# Fitting a helical minibinder to a pYEATS domain

The surface this binder covers is a stretch of β-strands and adjoining loops, where hydrophobic side chains mingle with polar and charged ones. It belongs to the target, a pYEATS domain-containing protein from Flavobacteriaceae.

Target sequence: MKATRFKINKGFENYNISQSYEYIGDDYWDWAVWIEAKKEDLEKIEFVTYNLHHTFINPVRVIKDRESKFKLETSGWGTFTIYAILTFTNNTIIQLEHELELEYPKKTLKSTKKK

Starting binder: SSELAAYAEAAMDKIERIITNEDSDMSPREKKEEAVTAVAQFLIAFLQEESGGPGEHGPGEDDEELQAAVQEVMQALMERAADLLDELEQQ

Computed backbone of the complex, before any changes:
Amino acid sequence: MKATRFKINKGFENYNISQSYEYIGDDYWDWAVWIEAKKEDLEKIEFVTYNLHHTFINPVRVIKDRESKFKLETSGWGTFTIYAILTFTNNTIIQLEHELELEYPKKTLKSTKKK
Amino acid sequence: SSELAAYAEAAMDKIERIITNEDSDMSPREKKEEAVTAVAQFLIAFLQEESGGPGEHGPGEDDEELQAAVQEVMQALMERAADLLDELEQQ
Repeated sequence: MKATRFKINKGFENYNISQSYEYIGDDYWDWAVWIEAKKEDLEKIEFVTYNLHHTFINPVRVIKDRESKFKLETSGWGTFTIYAILTFTNNTIIQLEHELELEYPKKTLKSTKKK
Repeated sequence: SSELAAYAEAAMDKIERIITNEDSDMSPREKKEEAVTAVAQFLIAFLQEESGGPGEHGPGEDDEELQAAVQEVMQALMERAADLLDELEQQ
């Protein structure tokens, strides 16, 4: 037995991807993702490489800022699966997956014509 | 799927070249970043070839077998990168 260094996000209890978003109008959102973990577990990560939808400009984003929990902030309009590749200081590399969820404000049932 | 295999082989070769190139001016850390970027770029390059546009889960679940195959390839690429990085740091 050996290959435990290569885990897809299915039971990595110490690490999760969290998200936030803000609707800014015209079917567009500001959104963010980051690595949710205890501080001691964040210390083990050297950097995070996010894979965004291929239609993004520069869809591979390397984030090194541990204090923000390796936060990536950007914007968009569609939902997709975000992949985060966590590279640890001991060269363990794991991939997490997160289905990005963007919701309209509660008044989305009214007319969508706005300026 | 033969296209998936071709992209995977190219990515694997690139990872190996990045990590094992002793003539490179890259630091060990820069090699790590570039190797993992190559793993990520494999996915982007393959999806650009297969897709024409963005969407809310556009081609999504219609290609469940393809998604599983891509995941297996991603795992294999990550495993190879980690092994090579371990070898790099052992010297």

The 91-residue minibinder meets this surface mainly through its second and third helices. Every structure and outcome here is a computed prediction, untested in the lab. Each step mutates the best design so far and is compared with it, and only improvements carry forward.

## p.Ile44Ala and p.Ser51Trp

Problem: What do p.Ile44Ala and p.Ser51Trp do to predicted affinity?

Solution: They lower it sharply. In helix 2, Ile44 rests against target Asn51 and Pro59, whereas alanine only grazes that asparagine. The binder's loop residue Ser51 hydrogen-bonds to target His54, but tryptophan finds no lasting partner. The binder repositions, and either loss could be responsible.

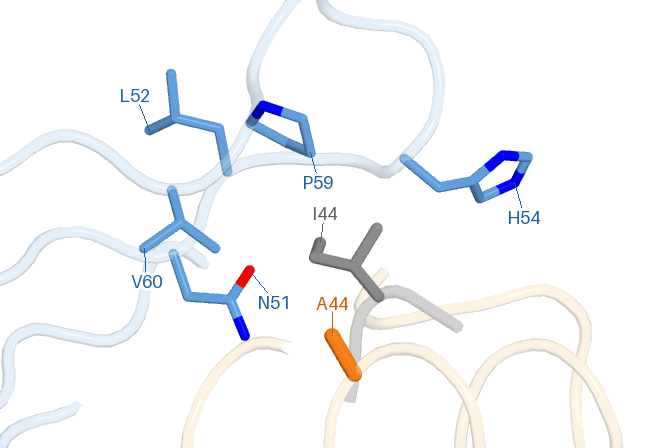
Position 44 in p.Ile44Ala near target Asn51, His54 and Pro59, with the old side chain gray, the new one orange and target residues blue. Throughout, dashed lines are the polar contacts of just the one model drawn; a bond that most other predictions lack is treated as absent in the text.

## p.Ala40Lys and p.Glu89Lys

Problem: Do p.Ala40Lys and p.Glu89Lys leave predicted binding intact?

Solution: No, they badly impair it, leaving no reliable binding mode. Ala40 in helix 2 touches target Val60 and hydrogen-bonds through its backbone to target Asn51, so lysine may be too long here. Meanwhile, helix 3's Glu89, which hydrogen-bonds to target Asn91, has its charge reversed.

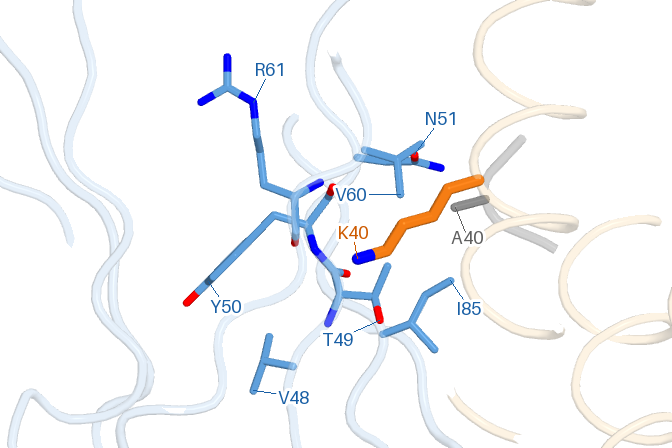
The p.Ala40Lys variant laid onto the earlier pose, near target Thr49, Asn51 and Val60.

## p.Ile44Thr and p.Gln48Arg

Problem: Do p.Ile44Thr and p.Gln48Arg strengthen or weaken the modelled complex?

Solution: They strengthen it. Thr44 keeps isoleucine's contact with target Pro59, reaches target His54 and hydrogen-bonds to target Asn51. Further along helix 2, Arg48 lies against that histidine as glutamine did, but also hydrogen-bonds to its backbone. Binder Gln71 gains a hydrogen bond to target Gln95.

Polar groups seem to suit this patch, though the credit cannot be divided. Both mutations carry forward.

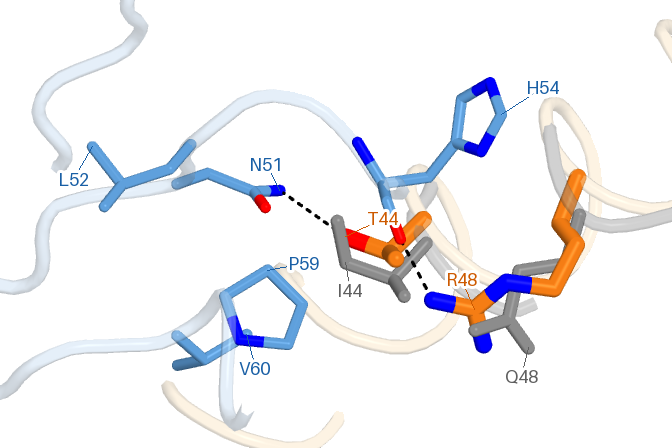
Close-up of p.Ile44Thr and p.Gln48Arg with target Asn51, His54 and Pro59.

## p.Lys32Leu and p.Glu33Trp

Problem: How do p.Lys32Leu and p.Glu33Trp look for predicted binding?

Solution: Very poor, with no dependable placement for the binder. The original helix 2 residues both lean on target Phe47. Lys32 also forms a salt bridge with target Glu46 and a hydrogen bond to target Asn91, while Glu33 pairs with target Lys64. Hydrophobic replacements cannot supply those charges, a likely reason for the decline.

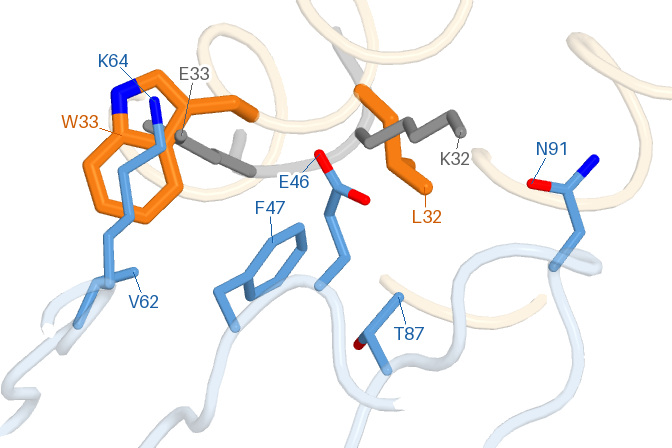
Close-up of p.Lys32Leu and p.Glu33Trp with target Glu46, Phe47, Lys64 and Asn91.

## p.Val36Tyr and p.Val39Thr

Problem: Is predicted binding impaired by p.Val36Tyr and p.Val39Thr?

Solution: Yes, severely, and no convincing complex emerges. Midway along helix 2, Val36 nestles among target Phe47, Thr49 and Ile85, and Val39 meets the same isoleucine. Tyrosine may overfill the space, while threonine brings a hydroxyl to a greasy contact.

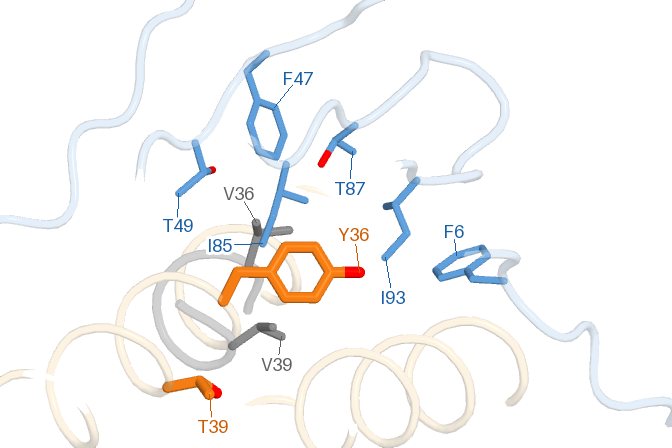
Close-up of p.Val36Tyr and p.Val39Thr with target Phe47, Thr49 and Ile85.

## p.Arg29Glu and p.Ala40Asn

Problem: Are p.Arg29Glu and p.Ala40Asn expected to enhance or reduce affinity?

Solution: They are expected to reduce it greatly, and the binder's position becomes uncertain. Arg29 in helix 2 forms a salt bridge with target Glu46, which a glutamate would probably repel. Asparagine at binder position 40, like lysine earlier, may crowd target Asn51 and Val60.

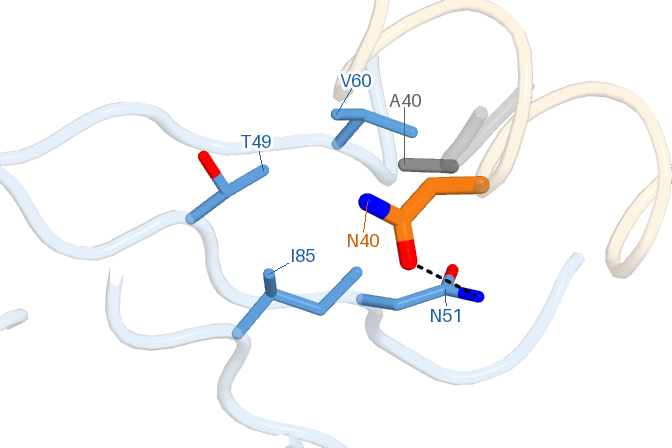
Close-up of p.Ala40Asn with target Thr49, Asn51 and Val60.

## p.Pro59Gly and p.Glu79Gln

Problem: What do p.Pro59Gly and p.Glu79Gln do to predicted affinity?

Solution: They raise it. Glycine loosens a binder loop and glutamine removes a charge from helix 3, yet neither position holds a contact with the target before or after. Binder Leu43 newly touches target Asn51, but the contacts do not clearly explain the gain. Both mutations join the best design so far.

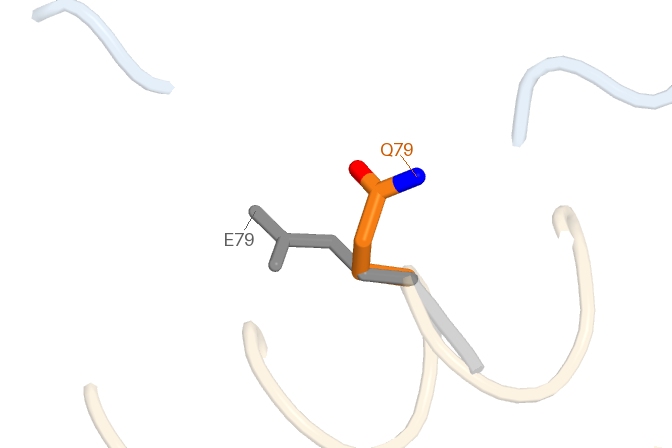
Close-up of p.Glu79Gln, with no target residue near enough to draw.

## p.His57Gly and p.Gln71Asn

Problem: Do p.His57Gly and p.Gln71Asn leave predicted binding intact?

Solution: No, they impair it. In helix 3, the shorter Asn71 gives up glutamine's hydrogen bond to target Gln95 and meets target Tyr83 instead. Loop residue 57, previously free of the target, now brushes its Thr55, Phe56 and Trp77.

The binder moves, gaining contacts around target His54 but parting binder Val39 from target Ile85 and binder Met78 from target Ile94. That looks like an unfavorable trade.

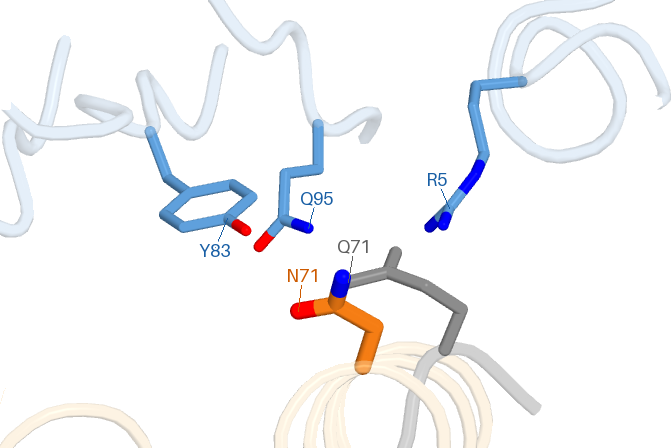
Close-up of p.Gln71Asn with target Tyr83 and Gln95.

## p.Lys32Leu and p.His57Gly

Problem: Do p.Lys32Leu and p.His57Gly strengthen or weaken the modelled complex?

Solution: They weaken it greatly. Leu32 abandons lysine's partners, target Glu46, Phe47, Thr87 and Asn91, for target Ile93, while Gly57 again skims the target. As the binder slides, its Glu33 loses target Lys64 and its Val36 leaves target Phe47 and Thr49. Lysine may help hold helix 2 in register, though the glycine could contribute.

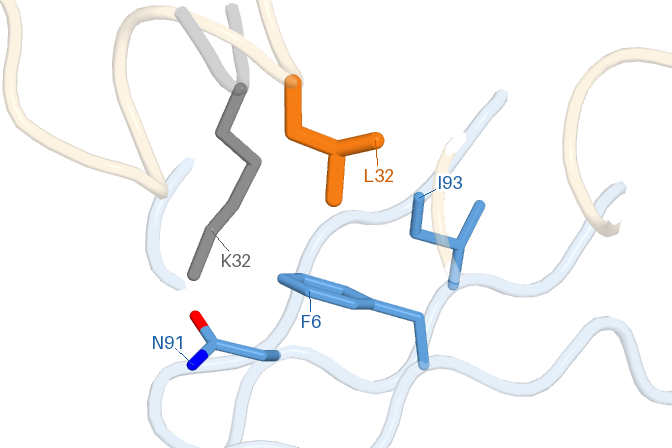
Close-up of p.Lys32Leu near target Asn91 and Ile93, with the old binder laid onto the new pose.

## p.Gln71Tyr and p.Met78Trp

Problem: How do p.Gln71Tyr and p.Met78Trp look for predicted binding?

Solution: Very poor. Tyr71 loses the hydrogen bond to target Gln95 and makes only glancing contact. Also in helix 3, Met78 lies along target Ile93, Ile94 and Gln95, whereas tryptophan sits by target Asn91, Thr92 and Ile93, hydrogen-bonding to the asparagine's backbone.

Binder Val39 and Leu43 lose their holds on target Ile85, Asn51 and Tyr83, suggesting that the bulky rings disturb helix 2 as well.

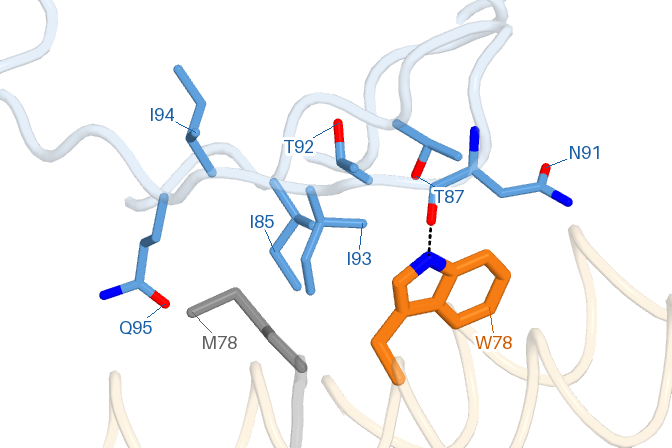
Close-up of p.Met78Trp with target Asn91, Thr92, Ile93, Ile94 and Gln95.

## p.Lys32Leu and p.Gly55Asp

Problem: Is predicted binding impaired by p.Lys32Leu and p.Gly55Asp?

Solution: Yes, heavily. Leu32 still touches target Thr87 and Asn91 but makes neither lysine's salt bridge nor its hydrogen bond. Loop position 55 stays unengaged as glycine or aspartate. The binder settles differently, drawing its Val36 and Val39 off target Ile85. Leu32 has now fared badly with three different partners, which implicates it without isolating it.

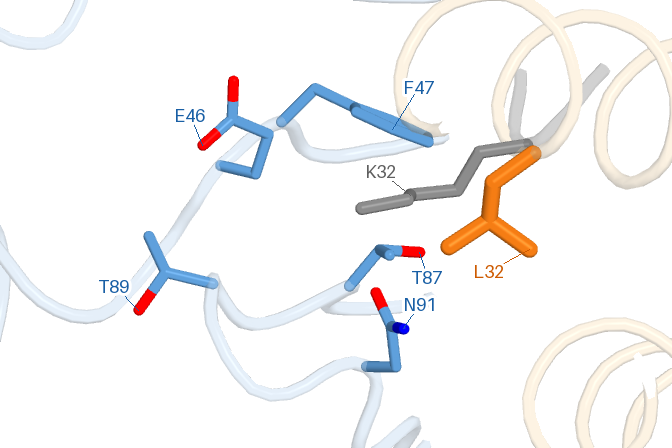
Close-up of p.Lys32Leu with target Glu46, Phe47, Thr87 and Asn91.

## p.Arg29Met and p.Glu56Asp

Problem: Are p.Arg29Met and p.Glu56Asp expected to enhance or reduce affinity?

Solution: They are expected to do neither. Met29 trades arginine's salt bridge for simple contact with target Glu46 and Phe47, and loop position 56 remains without a partner. Binder Lys32 also loses its bridge to that glutamate, so lysine's apparent value may extend beyond charge pairing. Neither mutation is kept.

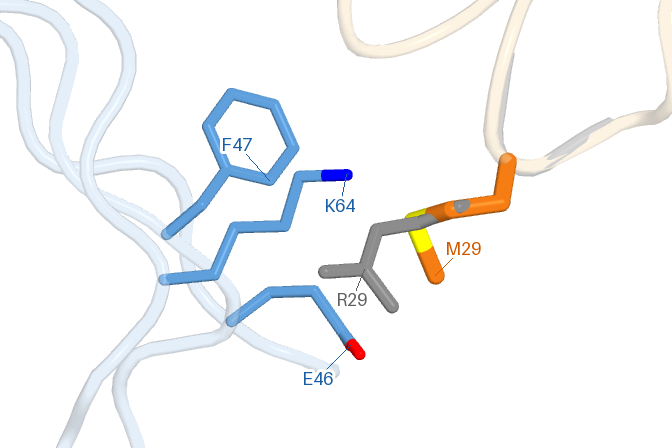
Close-up of p.Arg29Met with target Glu46, Phe47 and Lys64.

## p.Val36Arg and p.Leu85Ala

Problem: What do p.Val36Arg and p.Leu85Ala do to predicted affinity?

Solution: They lower it drastically, with no trustworthy docking arrangement. Arginine puts a long, charged side chain where valine fitted against target Phe47, Thr49 and Ile85, plausibly causing a clash. Alanine also trims away the helix 3 leucine that rested on target Asn91.

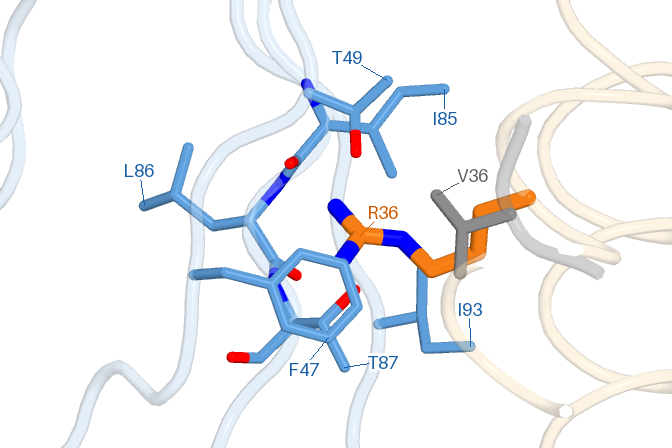
The p.Val36Arg variant laid onto the earlier pose, near target Phe47, Thr49 and Ile85.

## p.Val36Lys and p.Ala81Trp

Problem: Do p.Val36Lys and p.Ala81Trp leave predicted binding intact?

Solution: No, they badly impair it, and the complex again cannot be placed with confidence. Ala81 in helix 3 only just reaches target Ile93, but tryptophan may need more room than that gap offers. Lysine, like tyrosine and arginine, is much larger than Val36, so size is a plausible common cause.

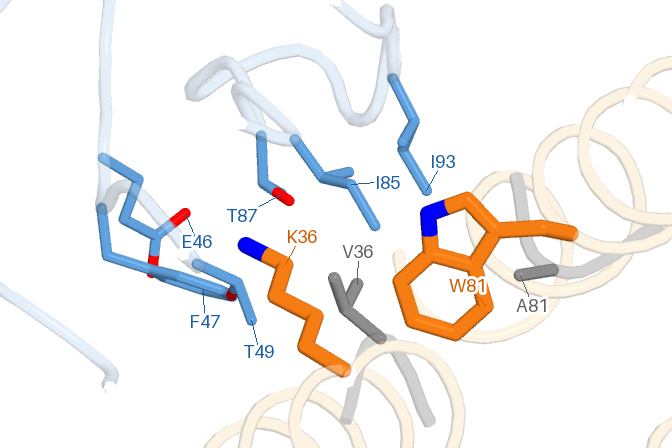
The p.Val36Lys and p.Ala81Trp variant laid onto the earlier pose, near target Phe47, Ile85 and Ile93.

## p.Arg29His and p.Ser51Asp

Problem: Do p.Arg29His and p.Ser51Asp strengthen or weaken the modelled complex?

Solution: They do neither. His29 replaces the salt bridge to target Glu46 with a hydrogen bond and also touches target Phe47. Asp51 hydrogen-bonds to target His54, which serine by now scarcely reaches. These plausible contacts bring no net gain, and the best design so far stands.

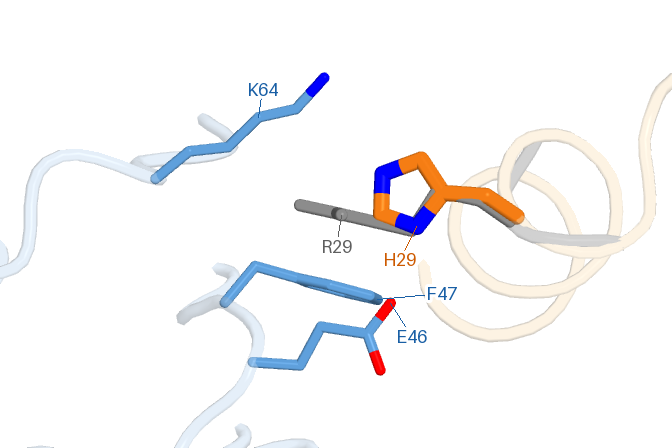
Close-up of p.Arg29His with target Glu46, Phe47 and Lys64.

## p.Pro54Ile and p.Glu89Lys

Problem: How do p.Pro54Ile and p.Glu89Lys look for predicted binding?

Solution: Very poor. Lys89 loses glutamate's hydrogen bond to target Asn91, and Ile54 in the loop loses proline's faint contact with target Thr55. The binder shifts, gaining contacts around target His54 while its Val39 and Met78 slip off target Ile85 and Ile94. Both Lys89 variants fare badly, hinting that glutamate helps secure this end of helix 3.

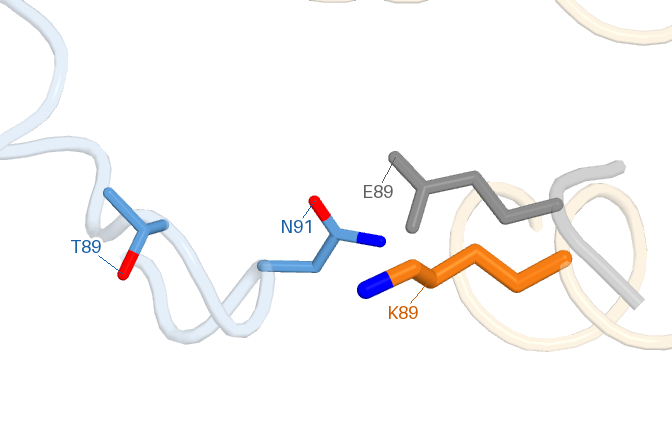
Close-up of p.Glu89Lys with target Thr89 and Asn91.

## The resulting design

The best design overall carries p.Ile44Thr, p.Gln48Arg, p.Pro59Gly and p.Glu79Gln. It is predicted to bind better than the start, with a confidently modelled interface.

Final binder: SSELAAYAEAAMDKIERIITNEDSDMSPREKKEEAVTAVAQFLTAFLREESGGPGEHGGGEDDEELQAAVQEVMQALMQRAADLLDELEQQ

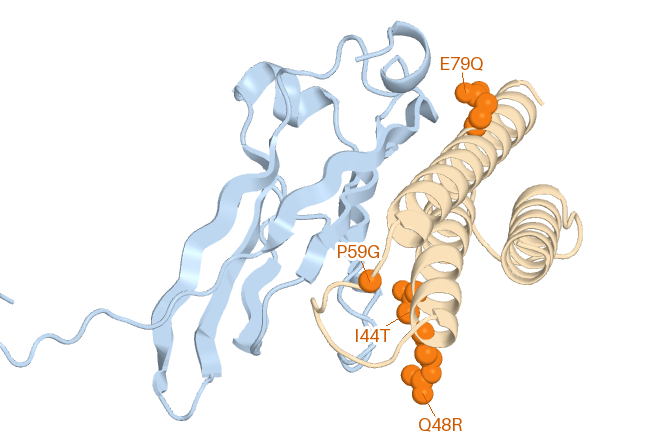
The final complex, with the target pale blue, the binder pale orange and side chains that differ from the start as orange spheres.

## What this target wants from a binder

Mutations always came in pairs, so single-position preferences are inferences. At the center, the predictions favor compact hydrophobic residues: binder Val36 and Val39 over target Ile85, and Ala40 against target Val60. Binder Leu43 covers target Tyr83, while flexible Met78 follows target Ile93 to Gln95.

Around that center, they favor polar partners. Binder Lys32 meets target Glu46 and Asn91, and binder Glu33 pairs with target Lys64. Binder Thr44 and Arg48 suit target Asn51 and His54, Gln71 reaches target Gln95, and Asp86 and Glu89 hydrogen-bond to target Asn91. Binder position 29 is more forgiving, accepting arginine, methionine or histidine.

The predictions argue against larger residues at binder positions 36 and 40, leucine at 32, lysine at 89 and bulky aromatics on helix 3's binding face. They also discourage gaining loop contacts at the expense of the hydrophobic center.